Antibody Fv design against a CGGC domain-containing protein

The target is a CGGC domain-containing protein, with the sequence: MPKVLIIACGSYADNQFGCPGDWKCLTGAVEKRGPFANYDDDVKVIGFLKCKCPGRSLIGNIKATKAKVDFDVIHISNCMAKAEPTCKNHDLEKLPAQIEEAIGVKVVVGTHDFG

The starting Fv, with its heavy chain (HC) and light chain (LC) each numbered sequentially, is: VH: DVQLQESGPSLVKPSQTLSLTCSVTGDSITSLNWSWIRKFPGNRLEYMGYVGSDGDVVYNPSLKSRISITRDTSKNQYYLDLNSVTTEDTATYYCANSGGEYWGQGTLVTVSA VL: DIVLTQSPATLSVTPGNSVSLSCRASQSVSMALHWYQQKSHESPRLLIKYAAFKVSGIPSRFRGRGRGTRFRLSINSVETEDFGMYFCQQTKSSHKTFGGGTKLEIK

Predicted complex (target, then binder):
């Protein structure tokens, strides 16, 4: 059973106009939708972490979580990966590799279907 | 597109220092961790160490007394210095990011009198 | 050090047949186990990250599985371009280590 940490954009998750409030990032994991359908087993969401702009503490906060809670994989939520407007502080094409190298776990982009 | 290229001497005498340069294009070397790996005759791979995006280093314990990995962010290059080499250090040396997505072509370094 | 033992050392196969390569770790590496291919005169090529995640552009005939101490790389319907060395690598510890490799060769 893969243990999952979800990362979301704090600017969108905390703002009613950005986040629709339907929590598809969480229900996607429970119902194995989108990227979560690729796992053989059910997943266990062990945490939910918001990136606070400008995002300089994101990796540090992930490290702090890893020191306290075991997890196997990180999923970057759709609100962060497909933000409109696009995040100005992170290059979402490079960020997964940066987190993987710093943390030592796989980073998957997405938490539910995009359409 | 990230590209890496090793440069340095192909022949080094025993007891000297082996010094190699990895030139990185297509990304800043502050964005990832950057490694040196070598392949011995007989197809054995050895991880030598890396310099992190923050400038910290981690070395293979068996090499710790004679290895140095450094970087120059203004040149977008990082370096390997291996002191007091012997013929056992003859290998193909690769630079790569620590995640293994990007590799240089490798450079054969022969240690011989 | 975390020791990775690959078996078999050499695997002879006729193109079109399927193979499975083994990597065993001396202690748990969780999912932090990766697979590389290296052909003669080429740099290593990352095939599989974190036990099971294929890298972009890697053919679907390559599949990774495993967790903890036991890992396998499967190649369904081996093609002539697949012959070469295969290495596993663990990144659980700060000192990263490779397995001894499996040579995949034509029968």

All structures and binding outcomes here come from computation, and none has been measured.

The first step makes three substitutions, LC S30G, M31R and F53Y. Predicted affinity decreases sharply, and the starting Fv remains the best design so far. In that design, Ser30 of CDR-L1 hydrogen bonds to target Asp72, and its neighbor Met31 only grazes the same residue. Phe53 of CDR-L2 lies against target Tyr39, Lys106 and Val108. The variant cannot be placed on the target reliably, so its new contacts are unknown. Glycine gives up a hydroxyl, arginine brings a charge, and tyrosine adds a polar tip to a ring in largely nonpolar surroundings. Any of these could contribute.

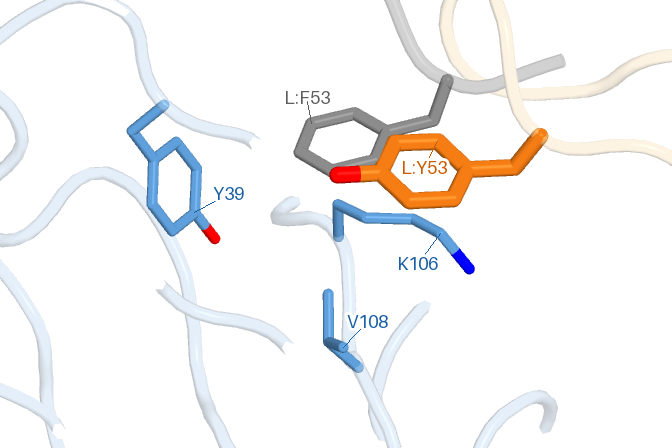
LC F53Y beside target Tyr39, Lys106 and Val108, with the old side chain in gray, the new one in orange and the target's residues in blue. Dashes in these pictures mark polar contacts in a single prediction; the text follows the consensus of the predictions, so the two can differ.

The next step is HC N33Y, in CDR-H1. It outperforms the starting design in silico and becomes the best design so far. Asn33 rests against Glu101, on a target helix, and forms a backbone hydrogen bond with it. Tyr33 keeps both interactions and also reaches target Ala102. Elsewhere, HC Ser31 gains a backbone hydrogen bond to target Gln98, HC Ser98 settles against target Glu101, and LC Met31 makes fuller contact with target Asp72. The larger ring probably covers more of the helix and helps seat the surrounding loops.

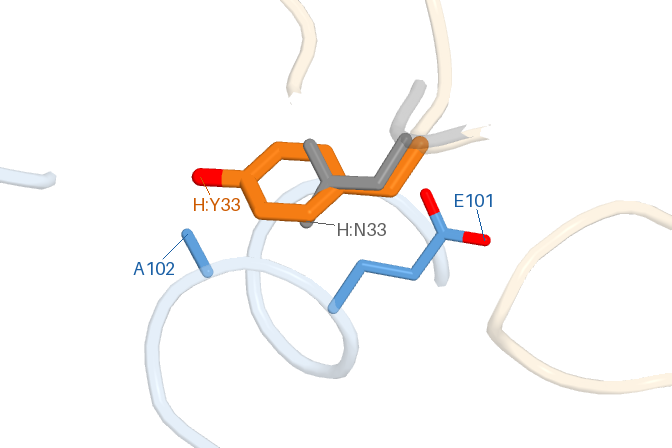
HC N33Y with target Glu101 and Ala102.

With HC S28D, predicted affinity is essentially unchanged, and the substitution is not kept. Position 28 is in CDR-H1, but neither serine nor aspartate makes a lasting contact with the target. The added negative charge apparently has no partner close enough to matter.

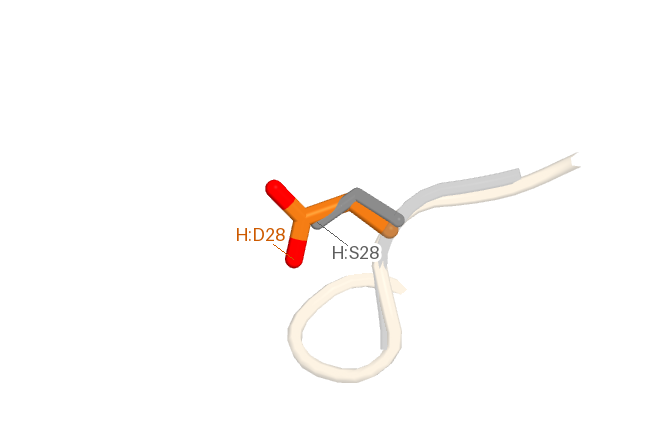
HC S28D, with no target residue near enough to be drawn.

HC S98T, in CDR-H3, performs about as well in silico as the best design so far, which keeps its serine. Ser98 leans on target Glu101 and makes a backbone hydrogen bond with it. Thr98 preserves the bond but loses the close packing. This suggests that the position tolerates a small branched side chain without gaining anything from the extra methyl group.

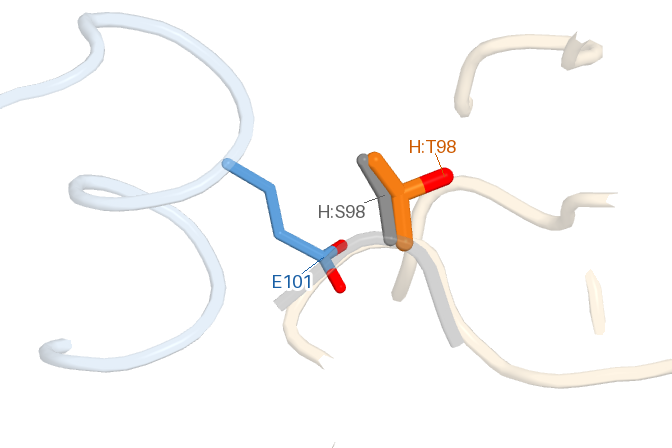
HC S98T next to target Glu101.

The following step tries LC Y50L. Predicted binding is much weaker, and the substitution is dropped. Tyr50 of CDR-L2 spreads across target Glu100 and the loop made of Gly104, Val105 and Lys106. With leucine there, modelling finds no dependable arrangement of the complex. A flat aromatic ring can lie closely over a stretch of backbone, especially at a glycine. Leucine is hydrophobic too, but it is shorter and branched, and probably cannot cover the same surface.

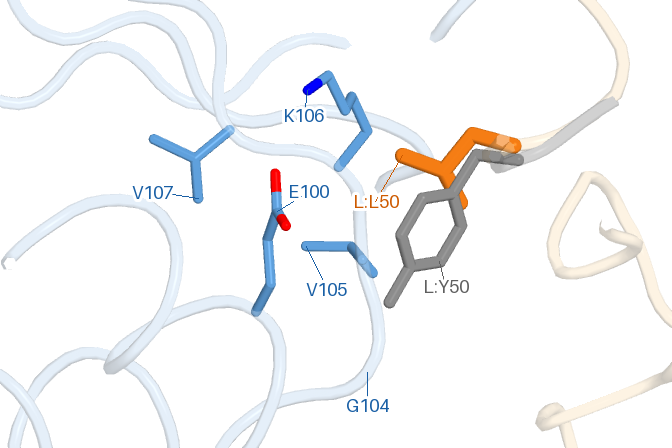
LC Y50L laid onto the earlier design's pose, with target Glu100, Gly104, Val105, Lys106 and Val107.

HC S31D, HC G99A and LC S30N then go in together. The combination underperforms the best design so far in silico and is set aside. In CDR-H1, Ser31 has a backbone hydrogen bond to target Gln98, whereas Asp31 merely brushes target Lys94. In CDR-H3, the backbone of Gly99 bonds to target Glu101, but Ala99 holds no stable contact. HC Leu32 also loses target Ala97, and HC Ser98 loses its hold on target Glu101.

The light chain has mixed results. Asn30 hydrogen bonds to target Asp70, where serine only skims target Asp72. Framework Arg63 gains a salt bridge with target Asp40, while framework Arg67 comes near the like charge of target Lys3. The loosened heavy-chain grip on the helix plausibly outweighs the gains, though no single substitution can be blamed.

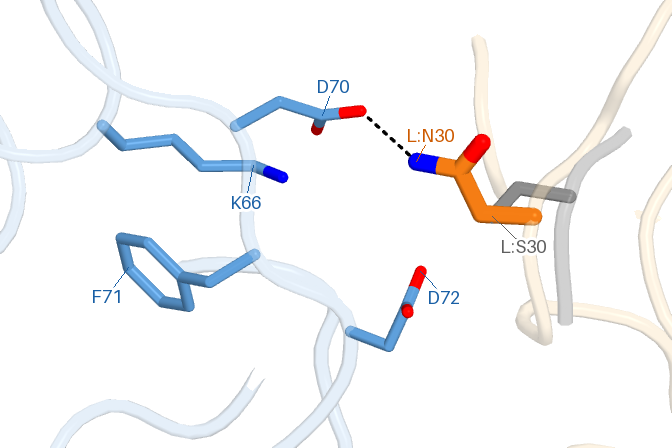
LC S30N among target Lys66, Asp70, Phe71 and Asp72.

For HC S98R, predicted affinity decreases, so Ser98 stays. In place of serine's packing and backbone bond, Arg98 forms a salt bridge with target Glu101 and a hydrogen bond to that residue's backbone. LC Arg63 also pairs with target Asp40, and LC Arg67 touches target Met1. However, CDR-H1 loses the salt bridge from Asp27 to target Lys94, the bond from Ser31 to target Gln98, and the contact of Leu32 with target Ala97. Making room for the long arginine seems to ease that loop off the helix, at a cost the new charge pairs do not repay.

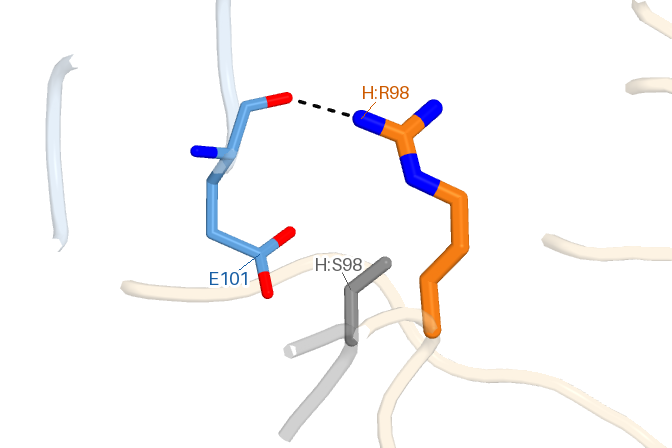
HC S98R beside target Glu101.

Another step combines HC L32I with LC Y50N and F53P. Predicted binding is far weaker, and none of the three is retained. Beforehand, HC Leu32 sits against target Ala97 and Glu101, LC Tyr50 covers target Glu100 and Gly104 to Lys106, and LC Phe53 meets target Tyr39, Lys106 and Val108. The variant has no trustworthy modelled position. Both CDR-L2 rings disappear at once, and proline also constrains the backbone. The leucine result at LC position 50 suggests that losing the tyrosine could be enough, so little can be concluded about the isoleucine.

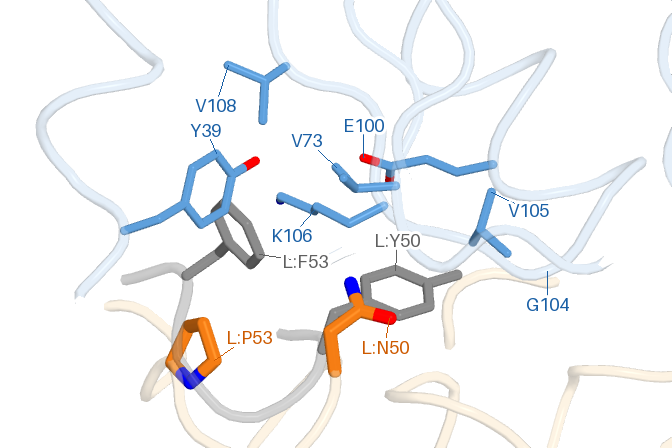
LC Y50N and F53P with target Tyr39, Val73, Glu100, Gly104, Val105, Lys106 and Val108.

Next comes LC S30K on its own. Predicted affinity increases, making this the best design so far, with HC Tyr33 carried along. Ser30 has only a glancing contact with target Asp72, while Lys30 forms a salt bridge with target Asp70. These two aspartates make this target loop acidic, and a long, flexible, positively charged side chain suits it. Unlike the arginine at HC position 98, the lysine adds its charge pair with no apparent loss elsewhere.

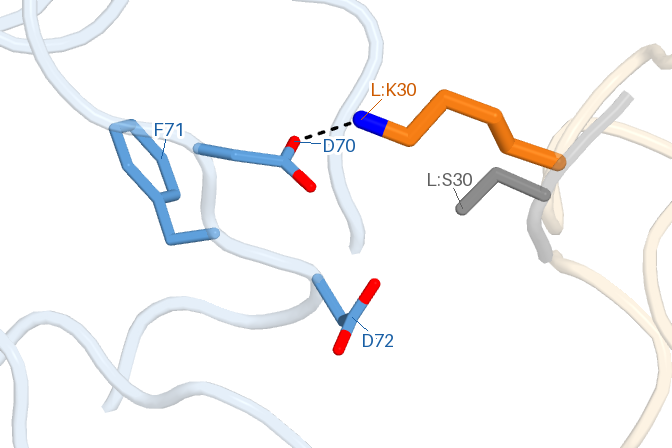
LC S30K facing target Asp70, Phe71 and Asp72.

LC Y50R underperforms the best design so far by a wide margin in silico, and the tyrosine is retained. Its ring lies over target Glu100, Gly104, Val105 and Lys106, whereas the arginine variant yields no credible complex to inspect. Arginine could in principle pair with target Glu100, but it would also be near the positive charge of target Lys106. As with leucine, the simplest inference is that the aromatic surface is missed.

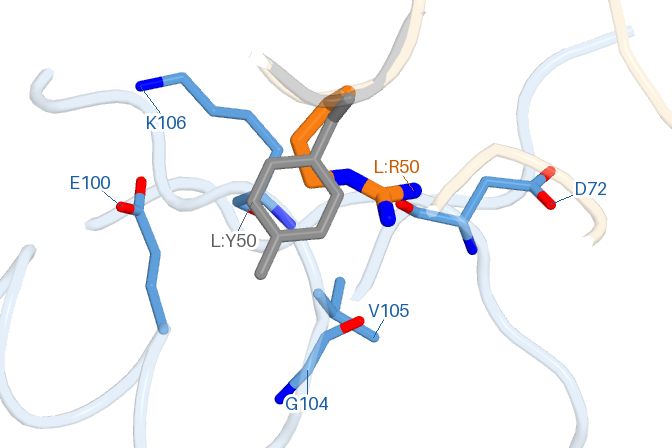
LC Y50R superimposed on the earlier design's pose, with target Asp72, Glu100, Gly104, Val105 and Lys106.

The step after that introduces HC L32H, HC S98F and LC K49N. Predicted binding is stronger, and all three join HC Tyr33 and LC Lys30 in the best design so far. HC Leu32 offers only nonpolar contact with target Ala97 and Glu101. His32 lies against target Lys94 and Glu101 and also hydrogen bonds to the glutamate. HC Phe98 stays in contact with target Glu101, without the backbone bond seen with serine. In the LC framework, position 49 trades lysine's salt bridge with target Glu100 for asparagine's hydrogen bond to target Lys106.

Nearby, HC Ser31 gains a hydrogen bond to target Lys94. HC Asp27 stops packing against that lysine but keeps its salt bridge, HC Tyr33 loses target Ala102, and HC Asn97 loses its hydrogen bond to target Glu101. Surrounding the glutamate with rings, one of which can bond to it, may repay these losses, as may removing a positive charge near target Lys106. The credit belongs to the three substitutions as a set.

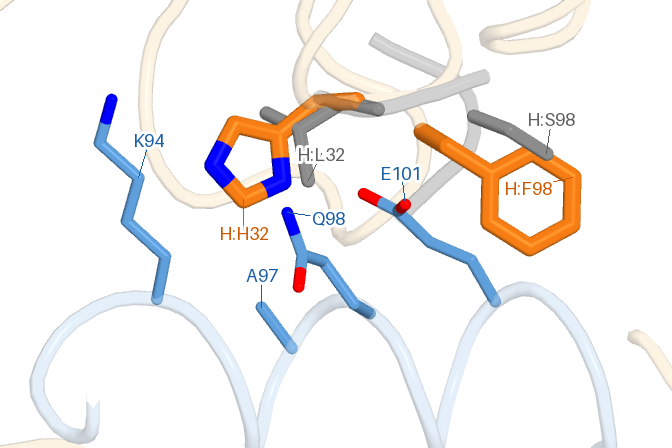
HC L32H and S98F with target Lys94, Ala97, Gln98 and Glu101.

When HC F98I, LC K30Y and LC F53N are made together, predicted affinity decreases steeply, and the variant is discarded. HC Ile98 still touches target Glu101, as the phenylalanine does. LC Tyr30 gives up lysine's salt bridge with target Asp70 and lies against target Pro2, Asp72 and Val73. LC Asn53 keeps none of the ring's contacts with target Tyr39, Lys106 and Val108.

The Fv also shifts on the target. HC Tyr33 and Asp54 now engage target Lys63, and Tyr33 regains target Ala102, but HC Asp27 and Ser31 lose their polar links to target Lys94 and Gln98. Removing two light-chain anchors probably lets the binder slide into a less favorable position, although the substitutions cannot be separated.

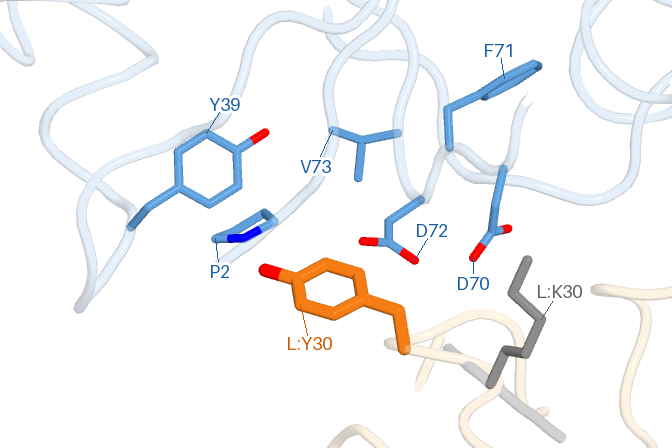
LC K30Y near target Pro2, Tyr39, Asp70, Phe71, Asp72 and Val73.

With LC Y50S, predicted binding is much weaker, and the best design so far stands. At this stage Tyr50 covers target Gly104, Val105 and Lys106. The serine variant cannot be positioned with any certainty. Serine keeps a hydroxyl but has neither the reach nor the flat face of tyrosine. Taken with the leucine and arginine results, this points to the ring as the likely requirement.

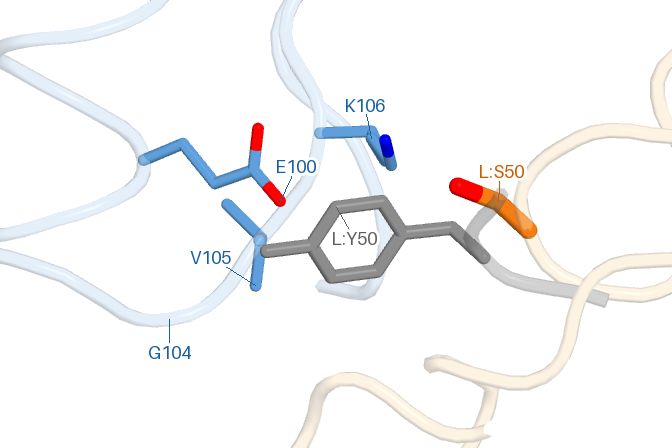
LC Y50S with target Glu100, Gly104, Val105 and Lys106.

A further step brings together HC S31Q, HC Y33F and LC F53E. The variant heavily underperforms in silico and is not carried forward. In the best design so far, HC Ser31 bonds to target Lys94 and Gln98, HC Tyr33 holds target Glu101 through packing and a backbone bond, and LC Phe53 lies on target Tyr39, Lys106 and Val108. What replaces these contacts is unknown, because the modelled complex is too uncertain. Glutamate is the most drastic change, putting a charge against a largely nonpolar patch, and it may be the main cause despite the lysine nearby. The two HC substitutions are not tested alone.

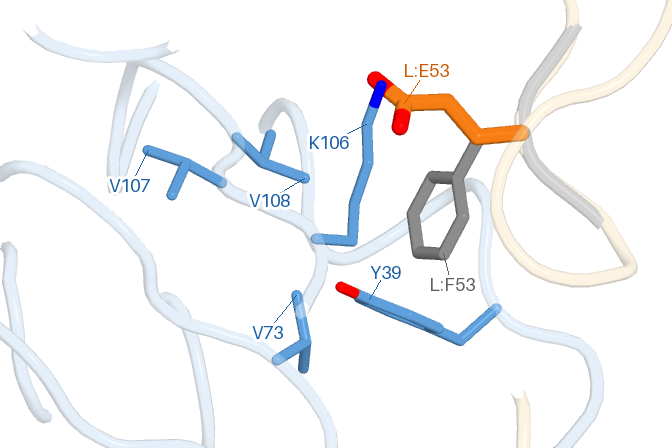
LC F53E laid onto the earlier design's pose, with target Tyr39, Val73, Lys106, Val107 and Val108.

HC S31L leaves predicted affinity about level, so serine is kept. Leu31 replaces the hydrogen bond to target Lys94 with packing against that residue, and the backbone bond to target Gln98 survives. Lysine has a hydrocarbon stem as well as a charged tip, which may explain why a nonpolar neighbor serves about as well as a polar one.

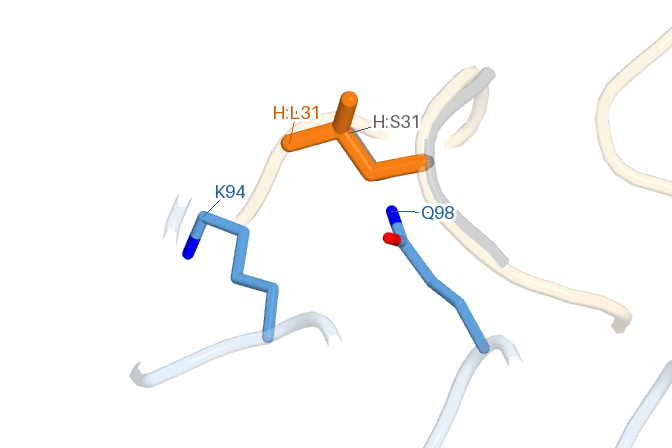
HC S31L beside target Lys94 and Gln98.

For LC F53V, predicted affinity decreases greatly, and the substitution is rejected. Phe53 spans target Tyr39, the stem of Lys106 and the strand residue Val108. With valine, no reliable binding arrangement emerges. Valine is nonpolar but probably too short to bridge these residues. This single substitution shows that the modelled interface depends on position 53, which may also account for some of the decline in the earlier combinations that alter it.

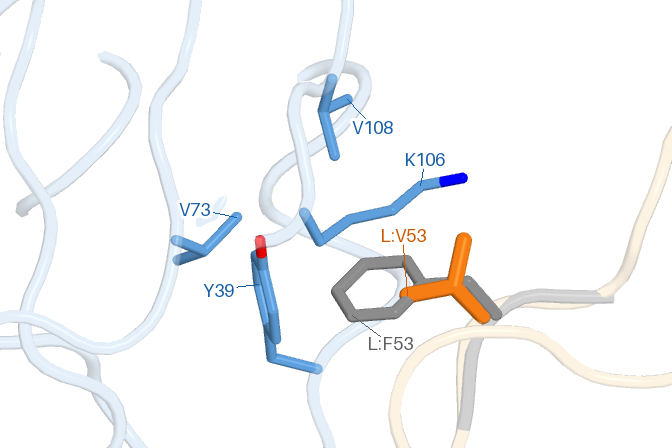
LC F53V placed on the earlier design's pose, with target Tyr39, Val73, Lys106 and Val108.

The best design overall carries HC L32H, N33Y and S98F with LC S30K and K49N. Its predicted binding is far stronger than that of the starting Fv, and its interface is modelled with confidence. Its sequence is: VH: DVQLQESGPSLVKPSQTLSLTCSVTGDSITSHYWSWIRKFPGNRLEYMGYVGSDGDVVYNPSLKSRISITRDTSKNQYYLDLNSVTTEDTATYYCANFGGEYWGQGTLVTVSA VL: DIVLTQSPATLSVTPGNSVSLSCRASQSVKMALHWYQQKSHESPRLLINYAAFKVSGIPSRFRGRGRGTRFRLSINSVETEDFGMYFCQQTKSSHKTFGGGTKLEIK

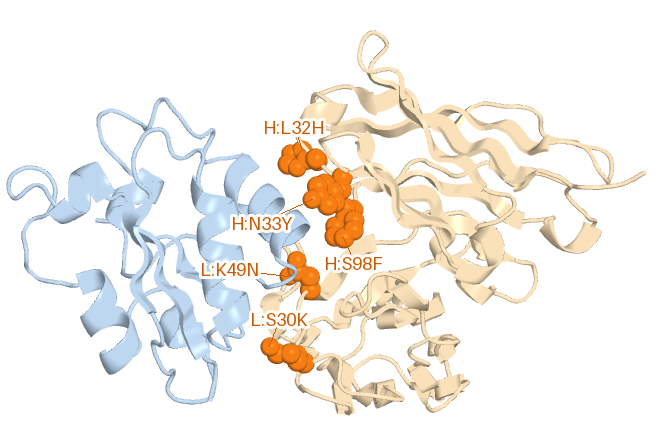
The whole final complex, with the target in pale blue, the binder in pale orange and the side chains that differ from the start as orange spheres.

Against this target, the predictions favor keeping both aromatic residues of CDR-L2. LC Tyr50 covers the target loop from Gly104 to Lys106, and LC Phe53 spans target Tyr39, Lys106 and Val108. Every variant that alters either has much weaker predicted binding. Beside them, neutral LC Asn49 hydrogen bonds to target Lys106, though its benefit is not isolated.

On the target helix, the predictions favor rings around Glu101: tyrosine at HC position 33 and, supported only in combination, histidine at 32 and phenylalanine at 98. HC Asp27 and Ser31 hold target Lys94 and Gln98, with leucine an equal alternative at position 31, while aspartate at HC position 28 makes no real difference. The target's acidic loops are best met with positive charge, as LC Lys30 pairs with Asp70, LC Arg67 with Asp72 and LC Arg63 with Asp40. LC Met31 adds packing against target Asp72.

The predictions argue against small, aliphatic or charged replacements for the CDR-L2 rings, against arginine at HC position 98, and against any new contact that comes at the cost of the CDR-H1 hold on the helix.